Side-chain swaps in a nanobody designed against UPF0235 protein DRG39_03275

The target was the UPF0235 protein DRG39_03275 from a Deltaproteobacteria bacterium, or possibly one domain of it.

Target sequence: MALLRVRVIPKASKQQIIREGDRVKIKLVSPPQDGRANKELKQLLSKRLKIPKSNIKIVSGEHFREKNISIHGLSLEEILERLG

Starting nanobody: QVQLQESGGGLVQPGGSLRLSCAASGRTSGNYVTSWFRQAPGKEREFVAVANWRKGITFYADSVQGRFTVSRDDAKNTVYLQMNSLKPEDTAVYYCAIEAYPSPDGPYLYWGQGTQVTVSA

Predicted structure:
Amino acid sequence: MALLRVRVIPKASKQQIIREGDRVKIKLVSPPQDGRANKELKQLLSKRLKIPKSNIKIVSGEHFREKNISIHGLSLEEILERLG
Amino acid sequence: QVQLQESGGGLVQPGGSLRLSCAASGRTSGNYVTSWFRQAPGKEREFVAVANWRKGITFYADSVQGRFTVSRDDAKNTVYLQMNSLKPEDTAVYYCAIEAYPSPDGPYLYWGQGTQVTVSA
Repeated sequence: MALLRVRVIPKASKQQIIREGDRVKIKLVSPPQDGRANKELKQLLSKRLKIPKSNIKIVSGEHFREKNISIHGLSLEEILERLG
Repeated sequence: QVQLQESGGGLVQPGGSLRLSCAASGRTSGNYVTSWFRQAPGKEREFVAVANWRKGITFYADSVQGRFTVSRDDAKNTVYLQMNSLKPEDTAVYYCAIEAYPSPDGPYLYWGQGTQVTVSA
């Protein structure tokens, strides 16, 4: 299980993943309210990492742009390689 | 409104132990996430630990894994960071942060003022 640090930018024109050192900036189309961006975030990570959404949990920052996300089944190195 | 106060820092020899406290006051209902960070002079603030008390999930930075433990005392509204087998590299100002819901308008992230930990012979 690995912890991925993410900064979310909601209401973007398209989805985009940008690596910023030891964290990742993720642009999402959905608005930030009431879990819409969070749902899109999990779906995007599941697709890019090729793992089930159930392996992806928001540990902190559920309602903030800065989030810590637990990811089962991959090391942090593998995660950053697949997102990068 | 929530205020956080860290305490328990100090000077300790290598191999020693300290327990930091993060006491929250004010409206803290819905507080289920606590994080610890540290910042050494001339360095960027670094993640130490995060606990999601609702989900039962805790993570530690690799540099502290197996040596540091986060715990909570709900009766005292206080979170602890137990630091064992301390090294000079652990020298830093330690900060706690919590996510809290003091009003229906939304959640807030609150930070403490920091407490100094110095590990020196």

The site comprised the target's N-terminal Met1, Ala2 and Leu3, strand residues Lys57 to Ser60, Glu66 and Ser70, and a loop running from Gly61 to Phe64. Numbering is sequential along each chain, and residues belong to the binder unless assigned to the target. All structures and outcomes came from structure prediction rather than measurement, and real binding may differ. Each mutant was made from, and compared with, the best design so far, called the working design.

Mutant 1. As a result of Tyr32His/Asn52Lys, predicted affinity decreased. Tyr32 in CDR1 had hydrogen-bonded to target Glu62, while Asn52 in CDR2 lay against target Val59 and hydrogen-bonded to its backbone. The mutant could not be placed reliably. A long lysine may be a poor substitute for a short amide at a strand edge, although either swap could have been responsible.

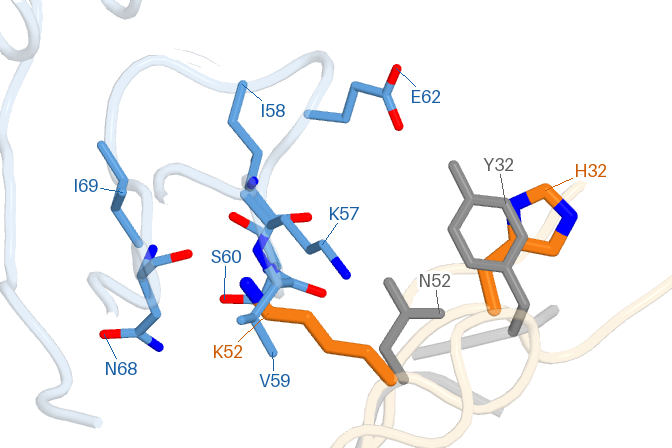
Tyr32His/Asn52Lys laid onto the earlier pose near target Val59, Ser60 and Glu62, with old side chains gray, new ones orange and target residues blue. These views use one predicted model apiece and draw its polar contacts as dashes; the text follows the consensus of the predictions, so the two can differ.

Mutant 2. The binder bearing Tyr32Leu/Ile57His was predicted to engage the target less tightly than the working design. No dependable pose emerged. Leucine could not reproduce the Tyr32 hydrogen bond, and polar histidine probably suited target Lys57 and Val59 less well than Ile57 of CDR2, which had rested against both.

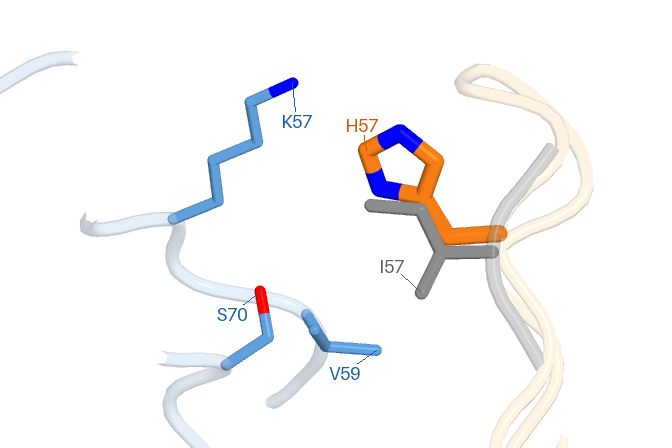
Ile57His with target Lys57, Val59 and Ser70.

Mutant 3. The computed outcome of Tyr101Arg/Tyr108Gly was a gain in binding. In CDR3, Arg101 kept the hydrogen bond to target His63 but lacked the tyrosine's packing against it. Gly108, like Tyr108, only grazed target Phe64. These contacts did not explain the gain. Both swaps entered the working design.

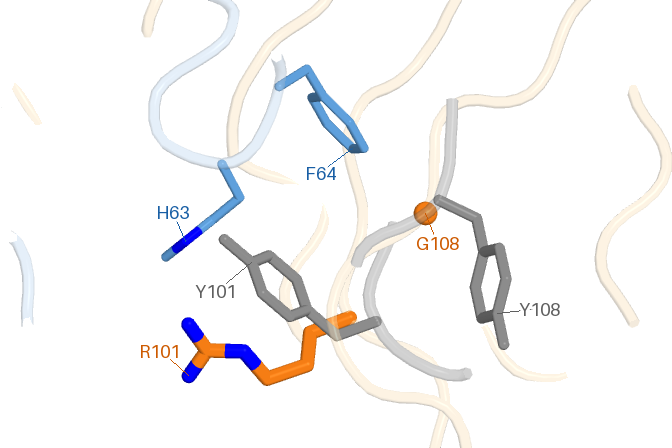
Tyr101Arg/Tyr108Gly with target His63 and Phe64.

Mutant 4. With Val33Thr/Ile57Val included, the binder was expected to fall far short of the working design. Thr33 in CDR1 still met target Ser60, but the shorter Val57 lost target Lys57 and scarcely reached target Val59. Glu99 in CDR3 shifted its packing from target Ser60 to Gly61 and gained a hydrogen bond to the backbone of target Glu62. Reduced nonpolar contact along the strand was a plausible cause.

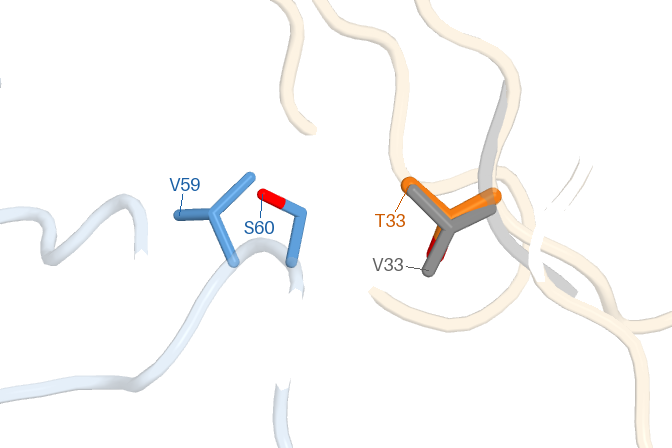
Val33Thr with target Val59 and Ser60.

Mutant 5. If Tyr32Ser/Glu99Ser were made, the model suggested, binding would be severely compromised. The mutant found no reliable pose. Tyr32 had no persistent contact at this stage, whereas Glu99 lay against target Ser60 and Phe64 and hydrogen-bonded to the backbone of target Gly61. Serine was probably too short to do the same.

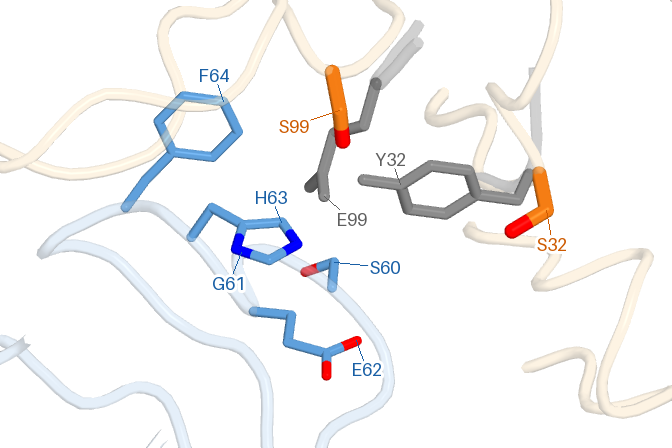
Tyr32Ser/Glu99Ser laid onto the earlier pose beside target Ser60 through Phe64.

Mutant 6. Predicted binding after Val50Tyr/Phe59Tyr was greatly reduced. In CDR2, Val50 had contacted target Val59, and Phe59 had covered target Met1, Ala2, Leu3 and Ser70. The mutant's position was uncertain. A bulky ring at 50 or an added hydroxyl at 59 may have disturbed this largely nonpolar patch.

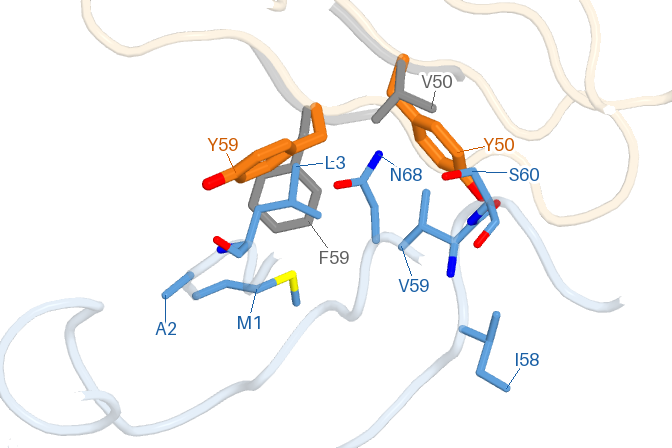
Val50Tyr/Phe59Tyr laid onto the earlier pose near target Met1, Ala2, Leu3 and Val59.

Mutant 7. As a result of Lys55Leu/Leu109Arg, predicted affinity increased. Leu55 in CDR2 gave up the lysine's hydrogen bond to the backbone of target Ile58 and only brushed target Lys57 and Ile58. Arg109 in CDR3 lay against target Phe64, as the leucine had. Tyr32 regained its bond to target Glu62, and Pro102 replaced Pro107 against target His63. Arginine can pair favorably with an aromatic ring, but neither swap was tested alone. Both were carried forward.

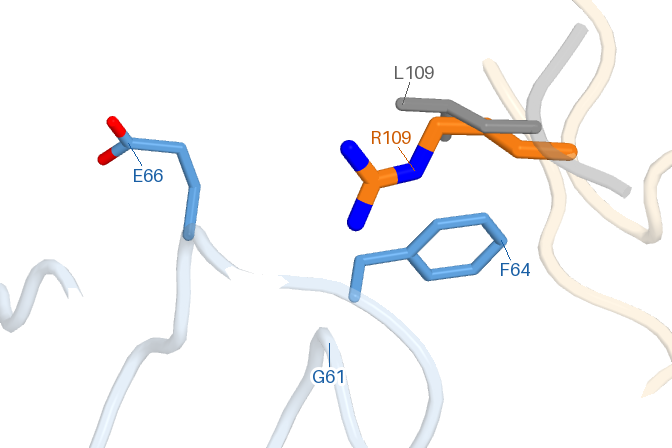
Leu109Arg with target Gly61, Phe64 and Glu66.

Mutant 8. The binder bearing Arg54Lys/Thr58Ile was modelled as engaging the target about as tightly as the working design. Lys54 in CDR2 did not keep the arginine's salt bridge to target Glu62, and position 58 made no lasting contact with either side chain. The salt bridge therefore appeared dispensable.

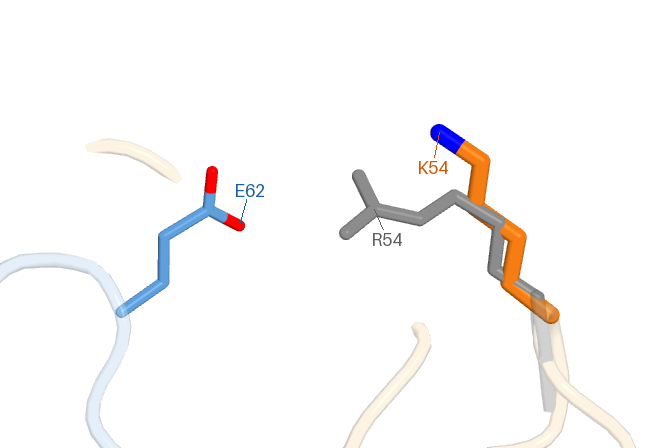
Arg54Lys with target Glu62.

Mutant 9. The predicted outcome of Thr34Ser/Pro102Thr was no real change in binding. Position 34 in CDR1 had no steady contact before or after. Thr102 lost the proline's contact with target His63, but Pro107 took it up, perhaps compensating. The Tyr32 hydrogen bond also lapsed, and the swaps were not kept.

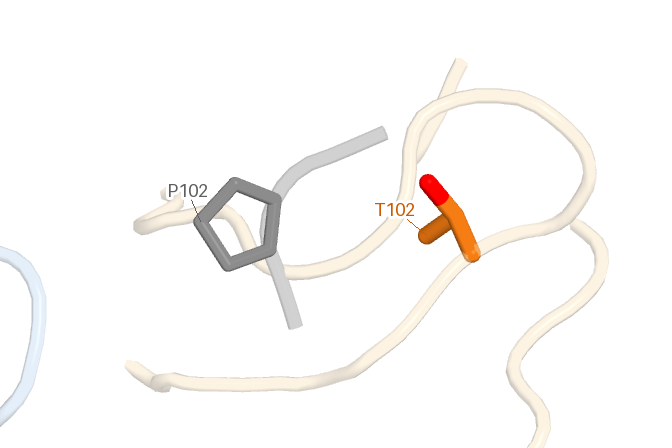
Pro102Thr with the old binder laid onto the new pose and no target residue near enough to draw.

Mutant 10. With Val33Gln/Arg109Gln included, the binder was expected to underperform the working design by a wide margin. Val33 had sat against target Ser60 and Arg109 against target Phe64, and the mutant could not be placed with confidence. Glutamine may have been too long and polar for position 33, though a cost at 109 could not be excluded.

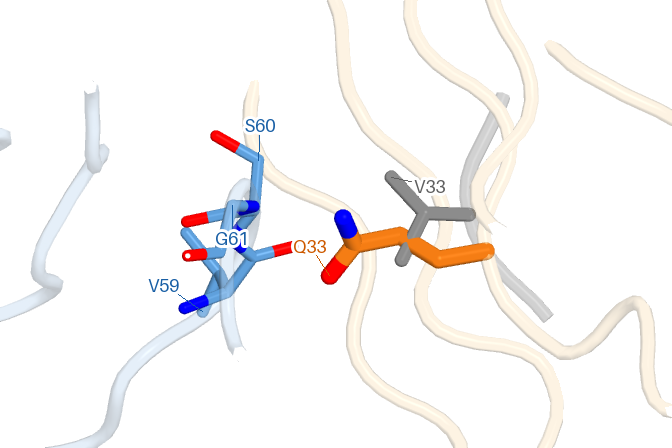
Val33Gln with target Val59, Ser60 and Gly61.

Mutant 11. If Gly30Ser/Pro104Gly were made, binding would probably be unaffected, according to the prediction. Neither position, in CDR1 and CDR3 respectively, held a steady contact before or after. Pro107 again replaced Pro102 at target His63, and Tyr32 released target Glu62, apparently without cost. The working design stood.

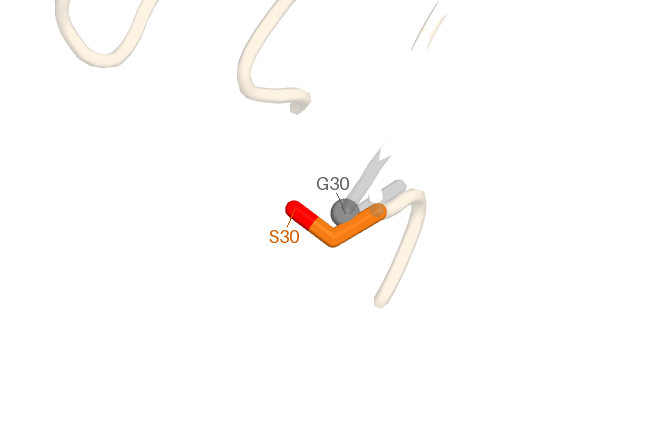
Gly30Ser, with no target residue near enough to draw.

Mutant 12. Computed binding after Glu99Gly/Pro102Ala was reduced. Gly99 kept none of the glutamate's contacts, Ala102 left target His63 and only skimmed target Phe64, and Arg109 lost that ring. New contacts of Ile57, Ser103 and Pro104, with target Ser70, Phe64 and Gly61 respectively, did not make up the difference. Since mutant 9 had tolerated losing Pro102, removal of Glu99 was the likelier cause.

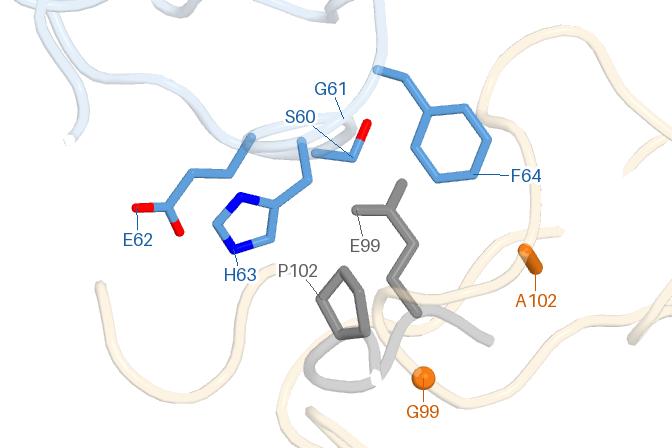
Glu99Gly/Pro102Ala beside target Ser60 through Phe64.

Mutant 13. After Tyr32Asp/Arg54Ile, predicted affinity held. The hydrogen bond and the salt bridge to target Glu62 both disappeared, and neither new side chain found a steady partner. That glutamate thus seemed to contribute little, suggesting that the partner swaps, rather than those at Tyr32, accounted for the losses in mutants 1, 2 and 5. This mutant was not adopted.

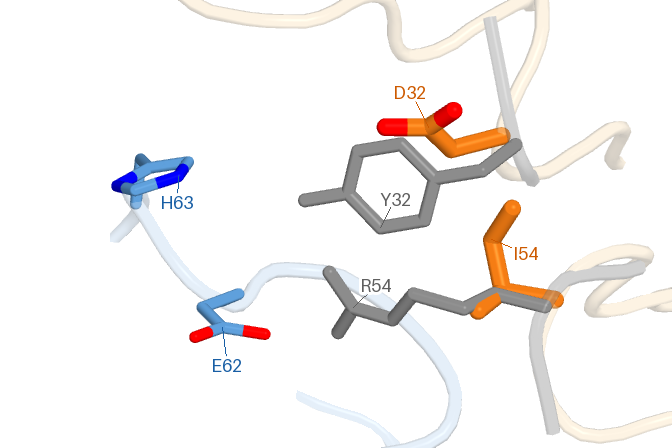
Tyr32Asp/Arg54Ile with target Glu62 and His63.

Mutant 14. The binder bearing Glu99Phe/Arg109Trp was predicted to engage the target far less tightly than the working design, and it had no dependable pose. Both original residues had contacted target Phe64. Two large rings may have crowded this loop, and phenylalanine could not supply the hydrogen bond from Glu99 to the backbone of target Gly61.

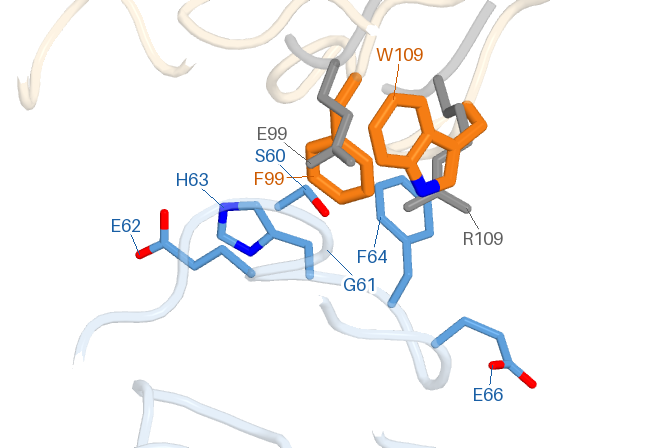
Glu99Phe/Arg109Trp laid onto the earlier pose near target Ser60, Gly61 and Phe64.

Mutant 15. The modelled outcome of Pro107Tyr/Arg109Leu was essentially unchanged binding. Tyr107 lay against target His63 and Phe64, where the proline had merely grazed the latter. Meanwhile, the restored Leu109 made only slight contact with target Phe64, and Pro102 left target His63. The gains and losses may have cancelled, and the working design stood.

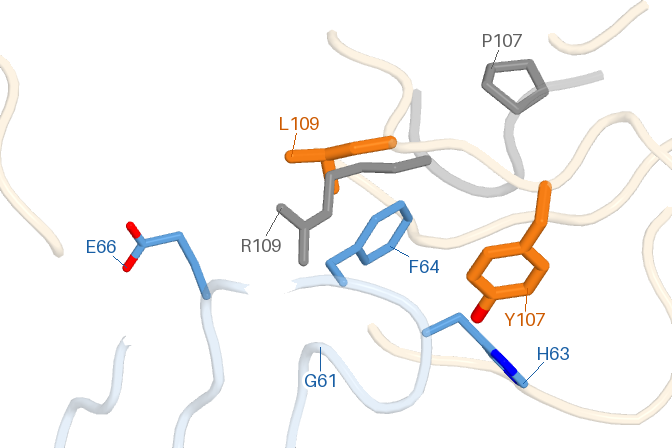
Pro107Tyr/Arg109Leu with target Gly61, His63, Phe64 and Glu66.

Mutant 16. With Arg54Asn/Phe59Ile included, the binder was expected to trail the working design. Ile59 retained target Leu3 and reached target Ser70, but lost target Met1 and Ala2. Both the Arg54 salt bridge and the Tyr32 bond to target Glu62 were also lost. As mutant 13 had managed without those, removal of the broad phenyl ring was the more likely cause.

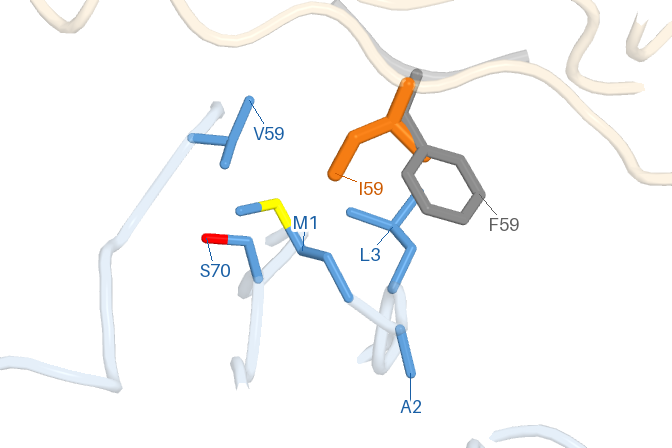
Phe59Ile with target Met1, Ala2, Leu3, Val59 and Ser70.

Mutant 17. If Val33Ile/Arg54Lys were made, the model indicated, binding would be compromised. Ile33 still contacted target Ser60, while Lys54 lacked the salt bridge and Tyr32 lost its bond to target Glu62. Arg54Lys had been tolerated in mutant 8, which pointed to Ile33. Its extra carbon may have fitted poorly, although the contacts did not show this.

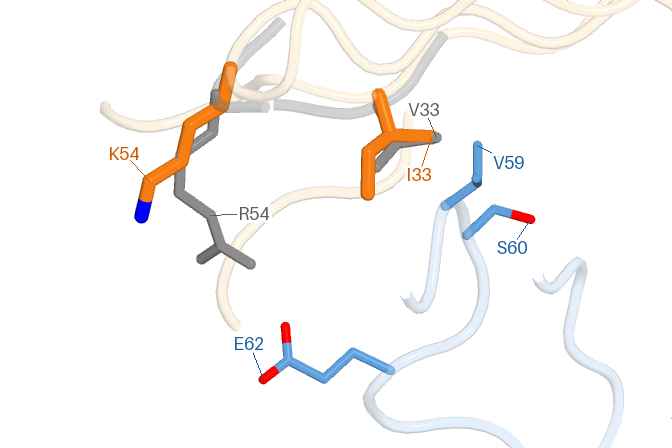
Val33Ile/Arg54Lys with target Val59, Ser60 and Glu62.

The best design overall was mutant 7, carrying Lys55Leu/Tyr101Arg/Tyr108Gly/Leu109Arg. It was predicted to bind far better than the starting nanobody, with moderate confidence in its interface. Of the four new residues, only Arg109 made a firm contact in that final model.

Final sequence: QVQLQESGGGLVQPGGSLRLSCAASGRTSGNYVTSWFRQAPGKEREFVAVANWRLGITFYADSVQGRFTVSRDDAKNTVYLQMNSLKPEDTAVYYCAIEARPSPDGPGRYWGQGTQVTVSA

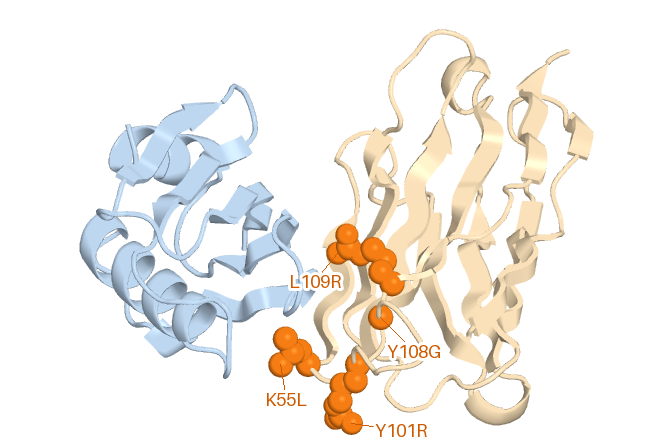
The final complex, with the target pale blue, the binder pale orange and side chains that differ from the start shown as orange spheres.

Although swaps were always tested in pairs, the predictions favored a closely fitted, mostly nonpolar surface over the target's strands. Phe59 covered target Met1 to Leu3, with framework Phe47 also on target Leu3. Val50 and Ile57 met target Val59, and compact Val33 met target Ser60. Two polar side chains bound the target's backbone, Asn52 at Val59 and Glu99 at Gly61. Every mutant that altered position 33, 50, 52, 57, 59 or 99 was predicted to bind worse, so the results argued against changing size or polarity there, even modestly. The predictions also favored CDR3 contact with target His63 and Phe64, but allowed proline, arginine or tyrosine to supply it from different positions. Side-chain bonds to target Glu62 appeared optional, and none was worth disturbing the strand contacts to obtain.